# Nanobody design against a Burkholderiales DNA-binding protein

The target is a DNA-binding protein from Burkholderiales, possibly a single domain of it: MTDDLARELNEQFVQQFGPILSSAELVKALGYSSMAAYRQAITRDTVPVPLFQIRNRRGRFALARDVAIWLSEQRRSATMGGSARSTNDAK

The starting nanobody, numbered sequentially along its chain, is: EVQLVESGGGLVQAGGSLRLSCAASGSISSAVIVGWYRQAPGKQRVVVASIINGVLTLYSNSVKGRFTISRDNAKNTVYLQMNSLKPEDTAVYYCWLFFVGRGDYWGQGTQVTVSS

Predicted structure:
Amino acid sequence: MTDDLARELNEQFVQQFGPILSSAELVKALGYSSMAAYRQAITRDTVPVPLFQIRNRRGRFALARDVAIWLSEQRRSATMGGSARSTNDAK
Amino acid sequence: EVQLVESGGGLVQAGGSLRLSCAASGSISSAVIVGWYRQAPGKQRVVVASIINGVLTLYSNSVKGRFTISRDNAKNTVYLQMNSLKPEDTAVYYCWLFFVGRGDYWGQGTQVTVSS
Repeated sequence: MTDDLARELNEQFVQQFGPILSSAELVKALGYSSMAAYRQAITRDTVPVPLFQIRNRRGRFALARDVAIWLSEQRRSATMGGSARSTNDAK
Repeated sequence: EVQLVESGGGLVQAGGSLRLSCAASGSISSAVIVGWYRQAPGKQRVVVASIINGVLTLYSNSVKGRFTISRDNAKNTVYLQMNSLKPEDTAVYYCWLFFVGRGDYWGQGTQVTVSS
């Protein structure tokens, strides 16, 4: 399920923006309130996905796949490797 | 606990339009991802549209330009406007909310049938 979500999000990102996301997409996809907030996170090394530079291009970039994986993992950050959603109805 | 109820499905001729609604029993403003999935007969459930962090909309290639996802946080409702419908859009459509640390919630689905 998580692998399916990450793959599906990556496909949507790639079709809409390509396999590499620029700062404009990253601010929105990672949930920063502003470009300034994102730049501060870069300086503090708190951006949750790997960033890289591309020769002759300004700014930092990330792979769409890495952002998709990170987004899909936000559901699981509070669960200890939980199984299928159907098991949650036992409470 | 958030419950989701989809509505607006039905039978429509190819080229037609439908607007799906998903009413949530609680606030949707903190959902990290709001989305619509669909499942055609004999196929896996797949995402067709999503809103990430309330600002970034994404679409699958098969619906891009024809479907529009939106949300109304004041009404705790998610919408999917479906235009230029094709027989291959026939499926059960599910709305889906994803919250950090809490997991996800699914509706029971609404059937959309597009006749040629």

All structures and binding effects described here are computed predictions, and none has been measured.

## CDR3 and CDR2

The first design makes two replacements in the nanobody's CDR3, Phe99Trp and Gly101Ala. Phe99 only grazes the target's Arg75, while Gly101 forms a backbone-to-backbone hydrogen bond with the target's Gln74.

Predicted affinity is essentially unchanged, so the starting sequence remains the parent, the best design so far and the one that receives the next replacements. Trp99 brushes the target's Ala78, Ala101 has no steady partner, and the binder's Ile52 loses its contact with the target's Phe13. The contacts do not explain why these losses cost so little.

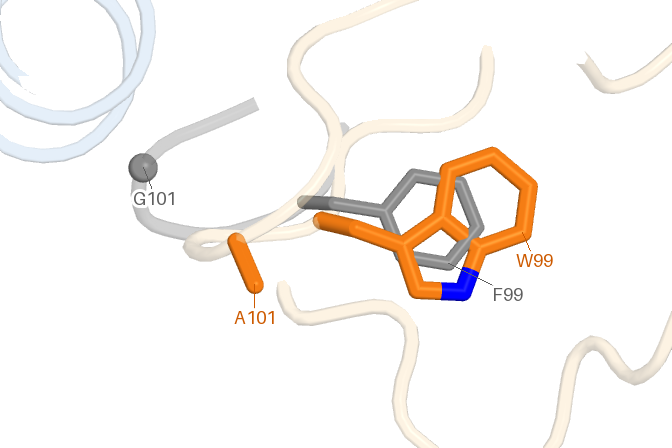
Phe99Trp and Gly101Ala, with the old binder laid onto the new pose and old side chains in gray, new ones in orange and target residues in blue, though none is close enough to be drawn here. Only one of the repeated predictions is pictured each time, with dashes for its possible hydrogen bonds; some don't hold up in repeat predictions, and the text doesn't count them.

Gly101Ala next appears with Tyr59Ser in CDR2. Tyr59 lies in light contact with the target's Gln12, Gln15 and Gln16, and Gly101 has its backbone bond to the target's Gln74.

This design scores below the parent and has no reliable docked structure. Since Ala101 is tolerated alongside Trp99, suspicion falls on Ser59. The aromatic ring may support the CDR2 strand, although neither replacement is tested alone.

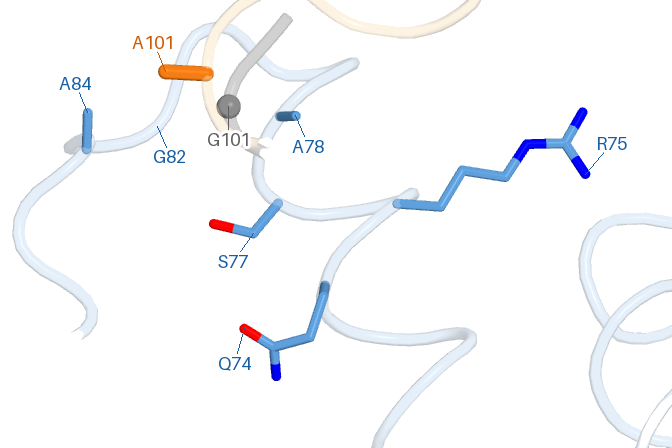
Gly101Ala, with the target's Gln74, Arg75, Ser77 and Ala78.

Val55Pro and Phe98Trp come next. Val55, in CDR2, rests against the target's Lys28, and Phe98, in CDR3, lies against the target's Gln74 and Arg75.

The pair is less likely to bind, by the model, which cannot settle on a placement for it. Proline could distort the CDR2 turn, or the larger indole could crowd the space around position 98.

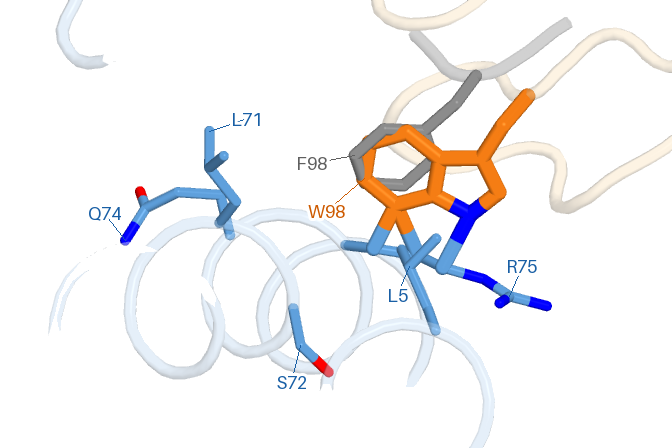
Phe98Trp, with the target's Leu5, Leu71, Ser72, Gln74 and Arg75.

Another design combines Phe98Trp with Gly101Gln, changing both the ring that meets the target's Gln74 and Arg75 and the glycine that bonds to the Gln74 backbone.

Predicted affinity falls, again without a dependable complex. Both designs containing Trp98 lose ground, which suggests that tryptophan is too large here, but each carries a second replacement that could be responsible.

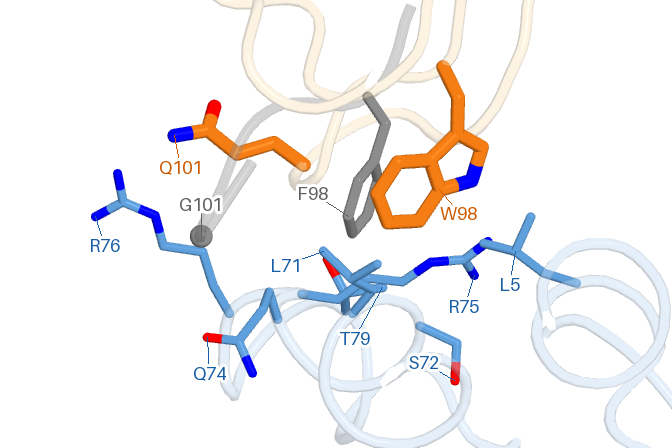
Phe98Trp and Gly101Gln, with target residues including Leu5, Gln74, Arg75 and Arg76.

## Around the target's Leu71

Ile52Leu is paired with Phe98Leu. Ile52, in CDR2, sits against the target's hydrophobic Phe13 and Leu71, while Phe98 covers the target's Gln74 and Arg75.

The design scores about level with the parent and is not kept. Leu52 retains the target's Phe13 but not Leu71, Leu98 retains only Arg75, and the binder's Leu56 slips off Phe13. Both replacements preserve hydrophobic character, which may be why the thinner packing is tolerated.

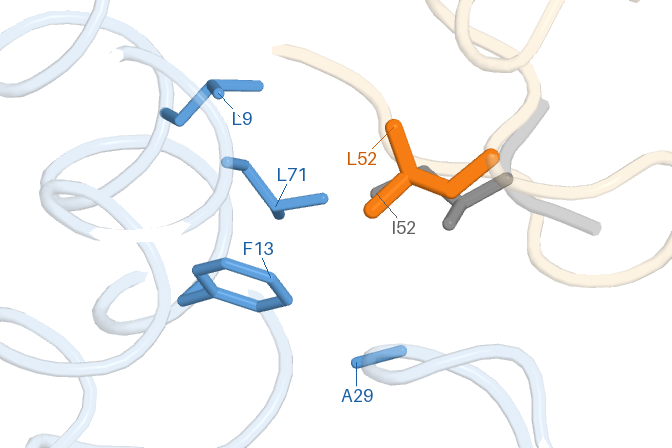
Ile52Leu, with the target's Leu9, Phe13, Ala29 and Leu71.

Phe98Leu is then combined with Val32Leu in CDR1. Val32 scarcely reaches the target's Leu71, and Phe98 has its contacts with the target's Gln74 and Arg75.

Predicted affinity rises sharply, and this design becomes the parent. Leu32 packs against the target's Leu71 and Gln74, while Leu98 again touches just Arg75. The previous design also contains Leu98 and gains nothing, so Leu32 is the likelier source of the improvement. Its extra carbon plausibly closes a gap that valine leaves over the target's helix.

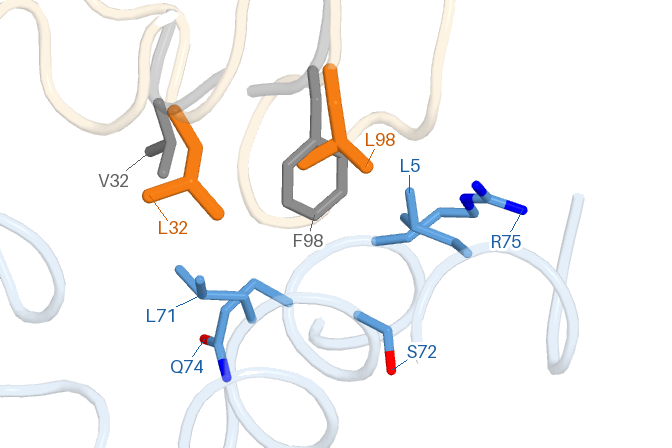
Val32Leu and Phe98Leu, with the target's Leu5, Leu71, Ser72, Gln74 and Arg75.

The new parent receives Ile52Thr and Gly103Ala. Here Ile52 contacts the target's Phe13, Ala29 and Leu71, whereas Gly103, in CDR3, makes only glancing contact with the target's Arg75.

Predicted affinity drops steeply, and no trustworthy binding arrangement emerges. Threonine keeps the branching of isoleucine but is shorter and brings a hydroxyl to a nonpolar patch, a likely penalty. Alanine at 103 could also restrict the shape of CDR3.

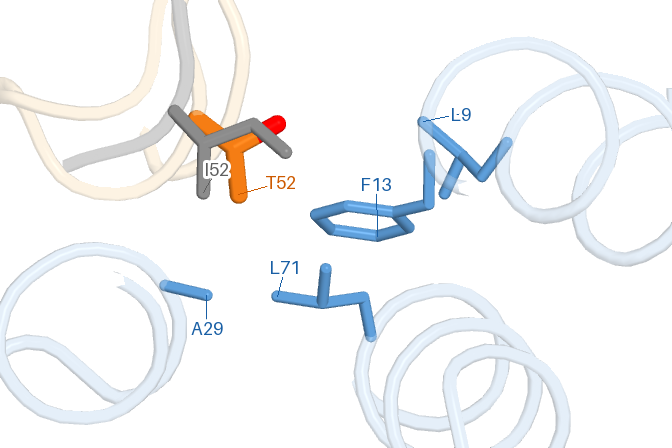
Ile52Thr, laid onto the parent's pose, with the target's Leu9, Phe13, Ala29 and Leu71.

## Along the CDR2 strand and into CDR3

Tyr59Trp comes with Val100Pro. In this parent the Tyr59 backbone hydrogen-bonds to the target's Gln16, and Val100, in CDR3, just brushes the target's Gln74.

There is little change in predicted affinity, and the parent stays. Trp59 keeps the backbone bond and also packs against the target's Gln16, as the binder's Leu58 now does. Pro100 skims the target's Gln74 and Ala78. A backbone bond can survive a change of side chain, and the added contact with a polar, probably exposed glutamine seems to be worth little.

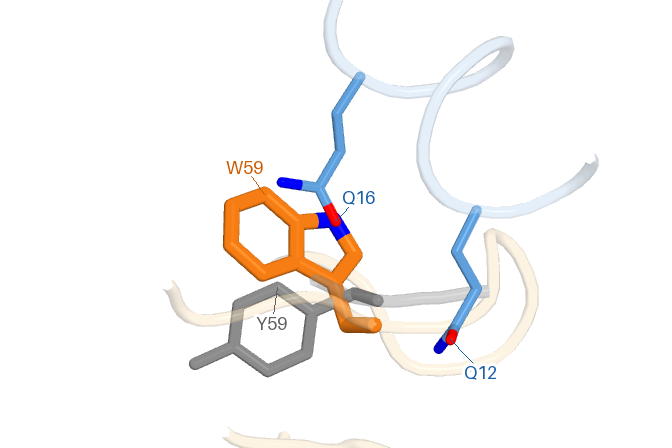
Tyr59Trp, with the target's Gln12 and Gln16.

Ile52Met and Leu56Arg both alter CDR2. Ile52 lies on the target's Phe13, Ala29 and Leu71, and Leu56 nestles among the target's Phe13, Phe17, Lys28 and Ala29.

This design is much less likely to bind, by the model, and its position on the target is uncertain. Arginine would put a positive charge among aromatic rings and beside the target's lysine, which is the most evident chemical problem. The more flexible methionine may contribute too.

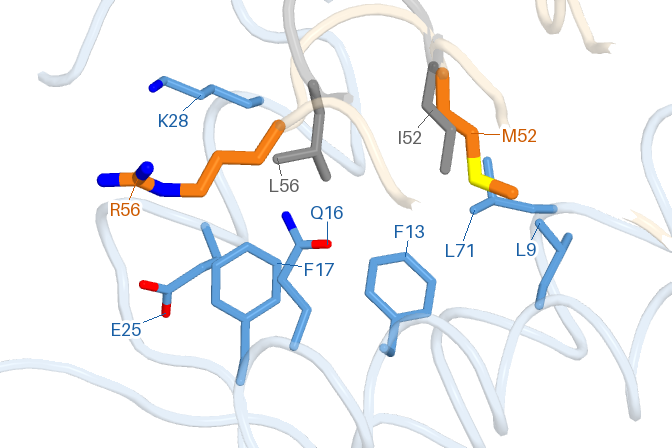
Leu56Arg and Ile52Met, laid onto the parent's pose, with target residues including Phe13, Phe17, Glu25, Lys28 and Leu71.

The following design makes Thr57Pro and Leu98Phe, which restores the original residue at 98. Thr57 hydrogen-bonds through its backbone to the target's Gln16, and Leu98 leans on the target's Arg75.

Predicted affinity increases, and both replacements pass into a new parent. Pro57 preserves the backbone bond, while Phe98 now reaches the target's Leu5, Ser72, Gln74 and Arg75. The binder's Leu56 loses contact with the target's Phe13. The flat ring may fill its site better than leucine, and proline may stiffen CDR2 in a useful shape, but their contributions cannot be separated.

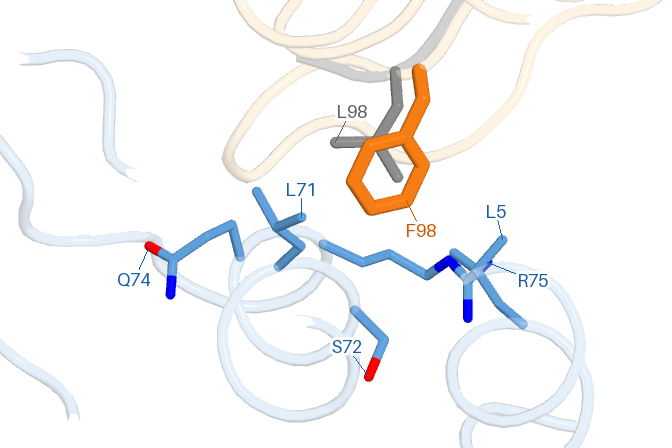
Leu98Phe, with the target's Leu5, Leu71, Ser72, Gln74 and Arg75.

Just along the strand are Leu58Gln and Tyr59Phe. Leu58 packs against the target's Gln12 and Phe13, while Tyr59 is only loosely in touch with the target's Gln12, Gln15 and Gln16.

The design scores far below the parent, with no convincing model of the complex. Position 59 has already accepted another aromatic residue, so a polar amide against the target's Phe13 is the more plausible cause. A role for the lost tyrosine hydroxyl is not excluded.

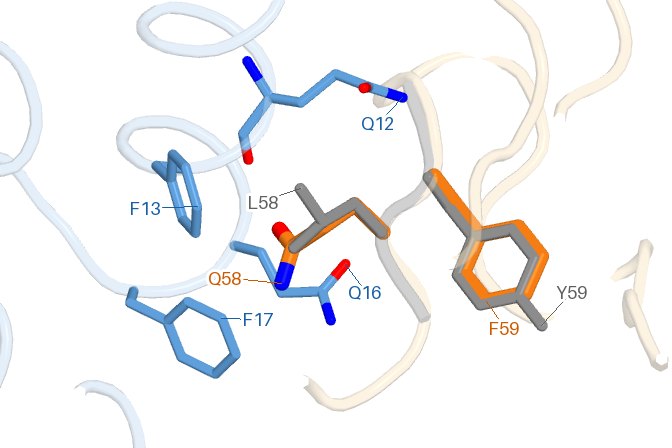
Leu58Gln and Tyr59Phe, laid onto the parent's pose, with the target's Gln12, Phe13, Gln16 and Phe17.

Leu32Phe and Leu56Gly enlarge one binder side chain and remove another. Leu32 sits on the target's Leu71 and Gln74, and Leu56 on the target's Phe17, Lys28 and Ala29.

A large fall in predicted affinity follows, and the docking becomes unreliable. Glycine would strip away hydrophobic packing and loosen CDR2, while phenylalanine may overfill the space that leucine occupies at 32. Either could be enough.

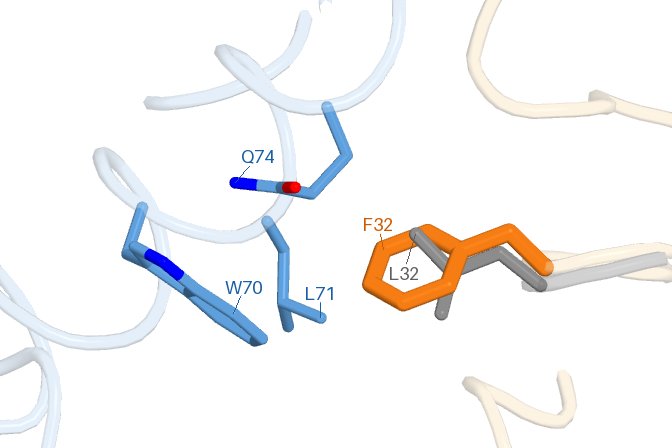
Leu32Phe, laid onto the parent's pose, with the target's Trp70, Leu71 and Gln74.

## Polar contacts and the CDR3 tip

Asn53Gly is tested with Asp104Tyr. Asn53, in CDR2, hydrogen-bonds to the backbone of the target's Lys28 and Ala29 and rests against Gly31. Asp104, in CDR3, forms a salt bridge with the target's Arg75.

Predicted affinity decreases greatly, and the model finds no well-defined way to dock the design. Glycine has no amide side chain to bond with the end of the target's helix, and tyrosine has no negative charge to pair with arginine. Both losses are plausible causes, in unknown proportion.

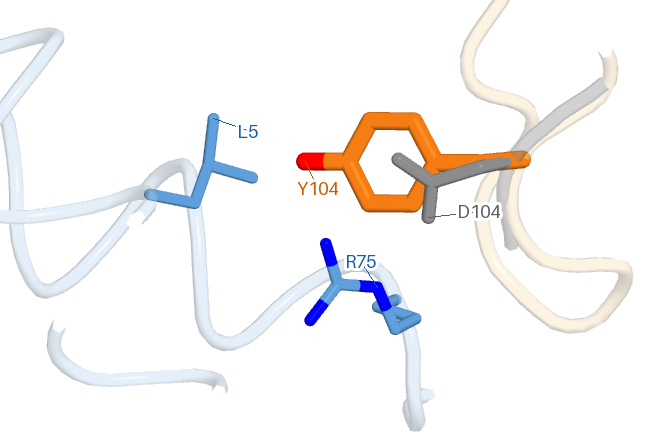
Asp104Tyr, laid onto the parent's pose, with the target's Leu5 and Arg75.

Ser50Arg and Val100Ala follow. Ser50, at the start of CDR2, hydrogen-bonds to the target's Gln12, and Val100 makes faint contact with the target's Gln74 and Ser77.

This design scores above the parent and takes its place. Arg50 keeps a hydrogen bond to the target's Gln12, adds a salt bridge with Glu8 and packs against Leu9. Ala100 settles against the target's Gln74 and Met80, and the binder's Ile52 regains Phe13. Arginine appears well suited to this helix, with a long aliphatic stem for the leucine and a charged tip for the glutamate. The smaller alanine may also let CDR3 sit closer, so the gain belongs to the pair.

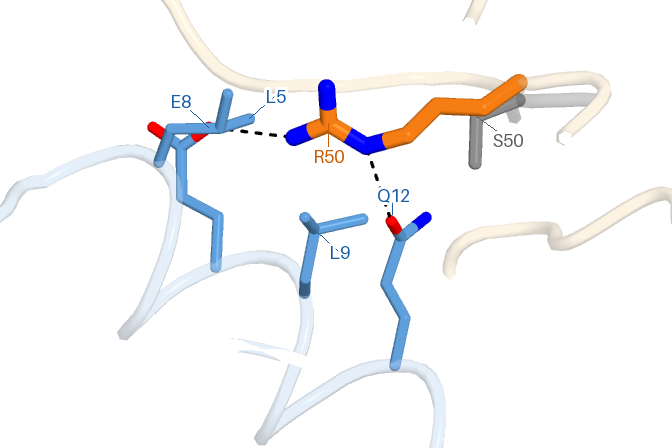
Ser50Arg, with the target's Leu5, Glu8, Leu9 and Gln12.

Phe99Trp returns, now with Arg102Gln. Phe99 lies at the fringe of the target's Gln74 and Arg75, and Arg102 makes a backbone-to-backbone hydrogen bond with that same arginine.

Predicted affinity holds roughly steady, and neither replacement is carried forward. Trp99 only grazes the target's Gln74, and Gln102 keeps the backbone bond. Neither side chain appears to do much at the interface, consistent with the earlier neutral design containing Trp99.

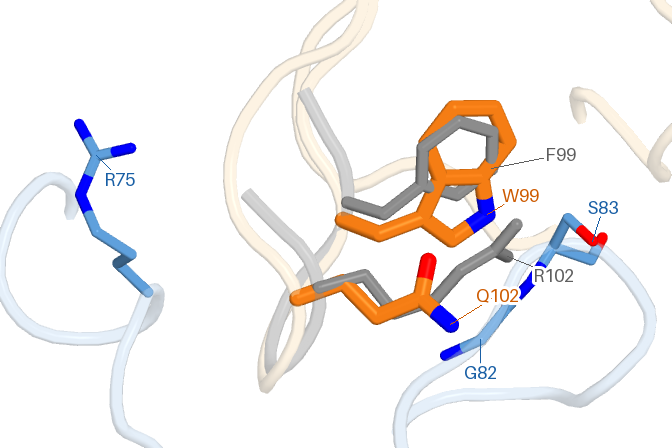
Arg102Gln and Phe99Trp, with the target's Arg75, Gly82 and Ser83.

Asn53His is combined with Phe98Leu. Asn53 bonds to the backbone of the target's Lys28 and Ala29 and touches Gly31, while Phe98 in this parent contacts the target's Leu5, Ser72 and Arg75.

By the model, the design is far less likely to bind. His53 keeps the bond to the target's Ala29 and packs against Ala29, Leu30 and Gly31, but loses the bond to Lys28. Leu98 retains only the target's Arg75. Elsewhere, the binder's Ile52 loses the target's Ala29, and Gly101 loses its backbone bond to Arg75. Leucine at 98 is tolerated in earlier designs, so histidine may be a poor substitute for the compact amide, with reduced packing at 98 adding to the cost.

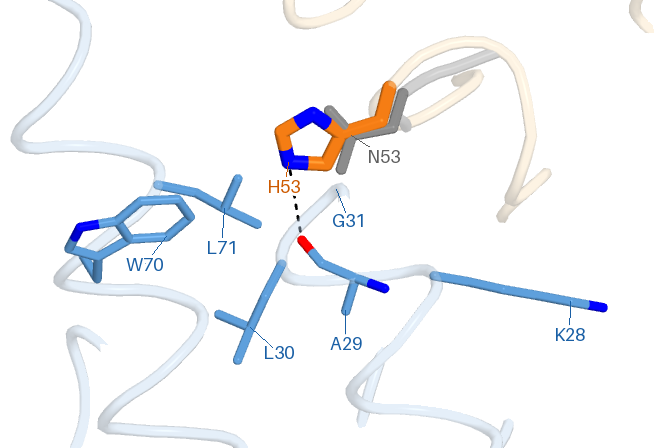
Asn53His, with the target's Lys28, Ala29, Leu30 and Gly31.

## What this target wants from a binder

The best design overall carries Val32Leu, Ser50Arg, Thr57Pro and Val100Ala, with the original phenylalanine at 98. Its predicted affinity is far above that of the starting nanobody, and its interface is modelled with confidence.

Its sequence is: EVQLVESGGGLVQAGGSLRLSCAASGSISSALIVGWYRQAPGKQRVVVARIINGVLPLYSNSVKGRFTISRDNAKNTVYLQMNSLKPEDTAVYYCWLFFAGRGDYWGQGTQVTVSS

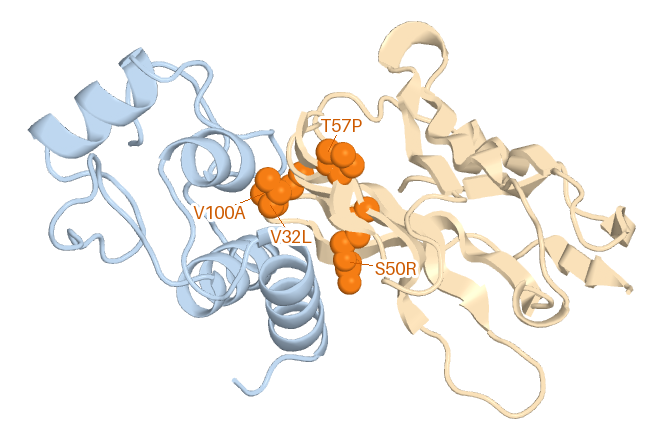
The final complex, with the target in pale blue, the binder in pale orange and the side chains that differ from the start as orange spheres.

The predictions favor medium-sized aliphatic side chains over the target's hydrophobic surface. The binder's Leu32 and Ile52 cover the target's Leu71, Ile52 and Leu58 meet Phe13, and Leu56 meets Phe17 and Ala29. At binder position 98, phenylalanine is preferred against the target's Leu5, Ser72 and Arg75, although leucine can serve.

Around this packing, the model favors matched polar partners: the binder's Arg50 for the target's Glu8 and Gln12, Asn53 for the backbone of Lys28 and Ala29, and Asp104 for Arg75. Binder positions 57, 59, 101 and 102 hydrogen-bond through their backbones and allow some variation. The best design has proline at 57, an aromatic ring at 59 and small residues at 100 and 101, while 99 and 102 seem to offer little to gain.

Since every replacement is tested in a pair, the warnings are inferences. The predictions argue against polar or charged residues at binder positions 52, 56 and 58, glycine at 56, serine at 59, oversized rings at 32 and 98, and giving up Asn53 or Asp104.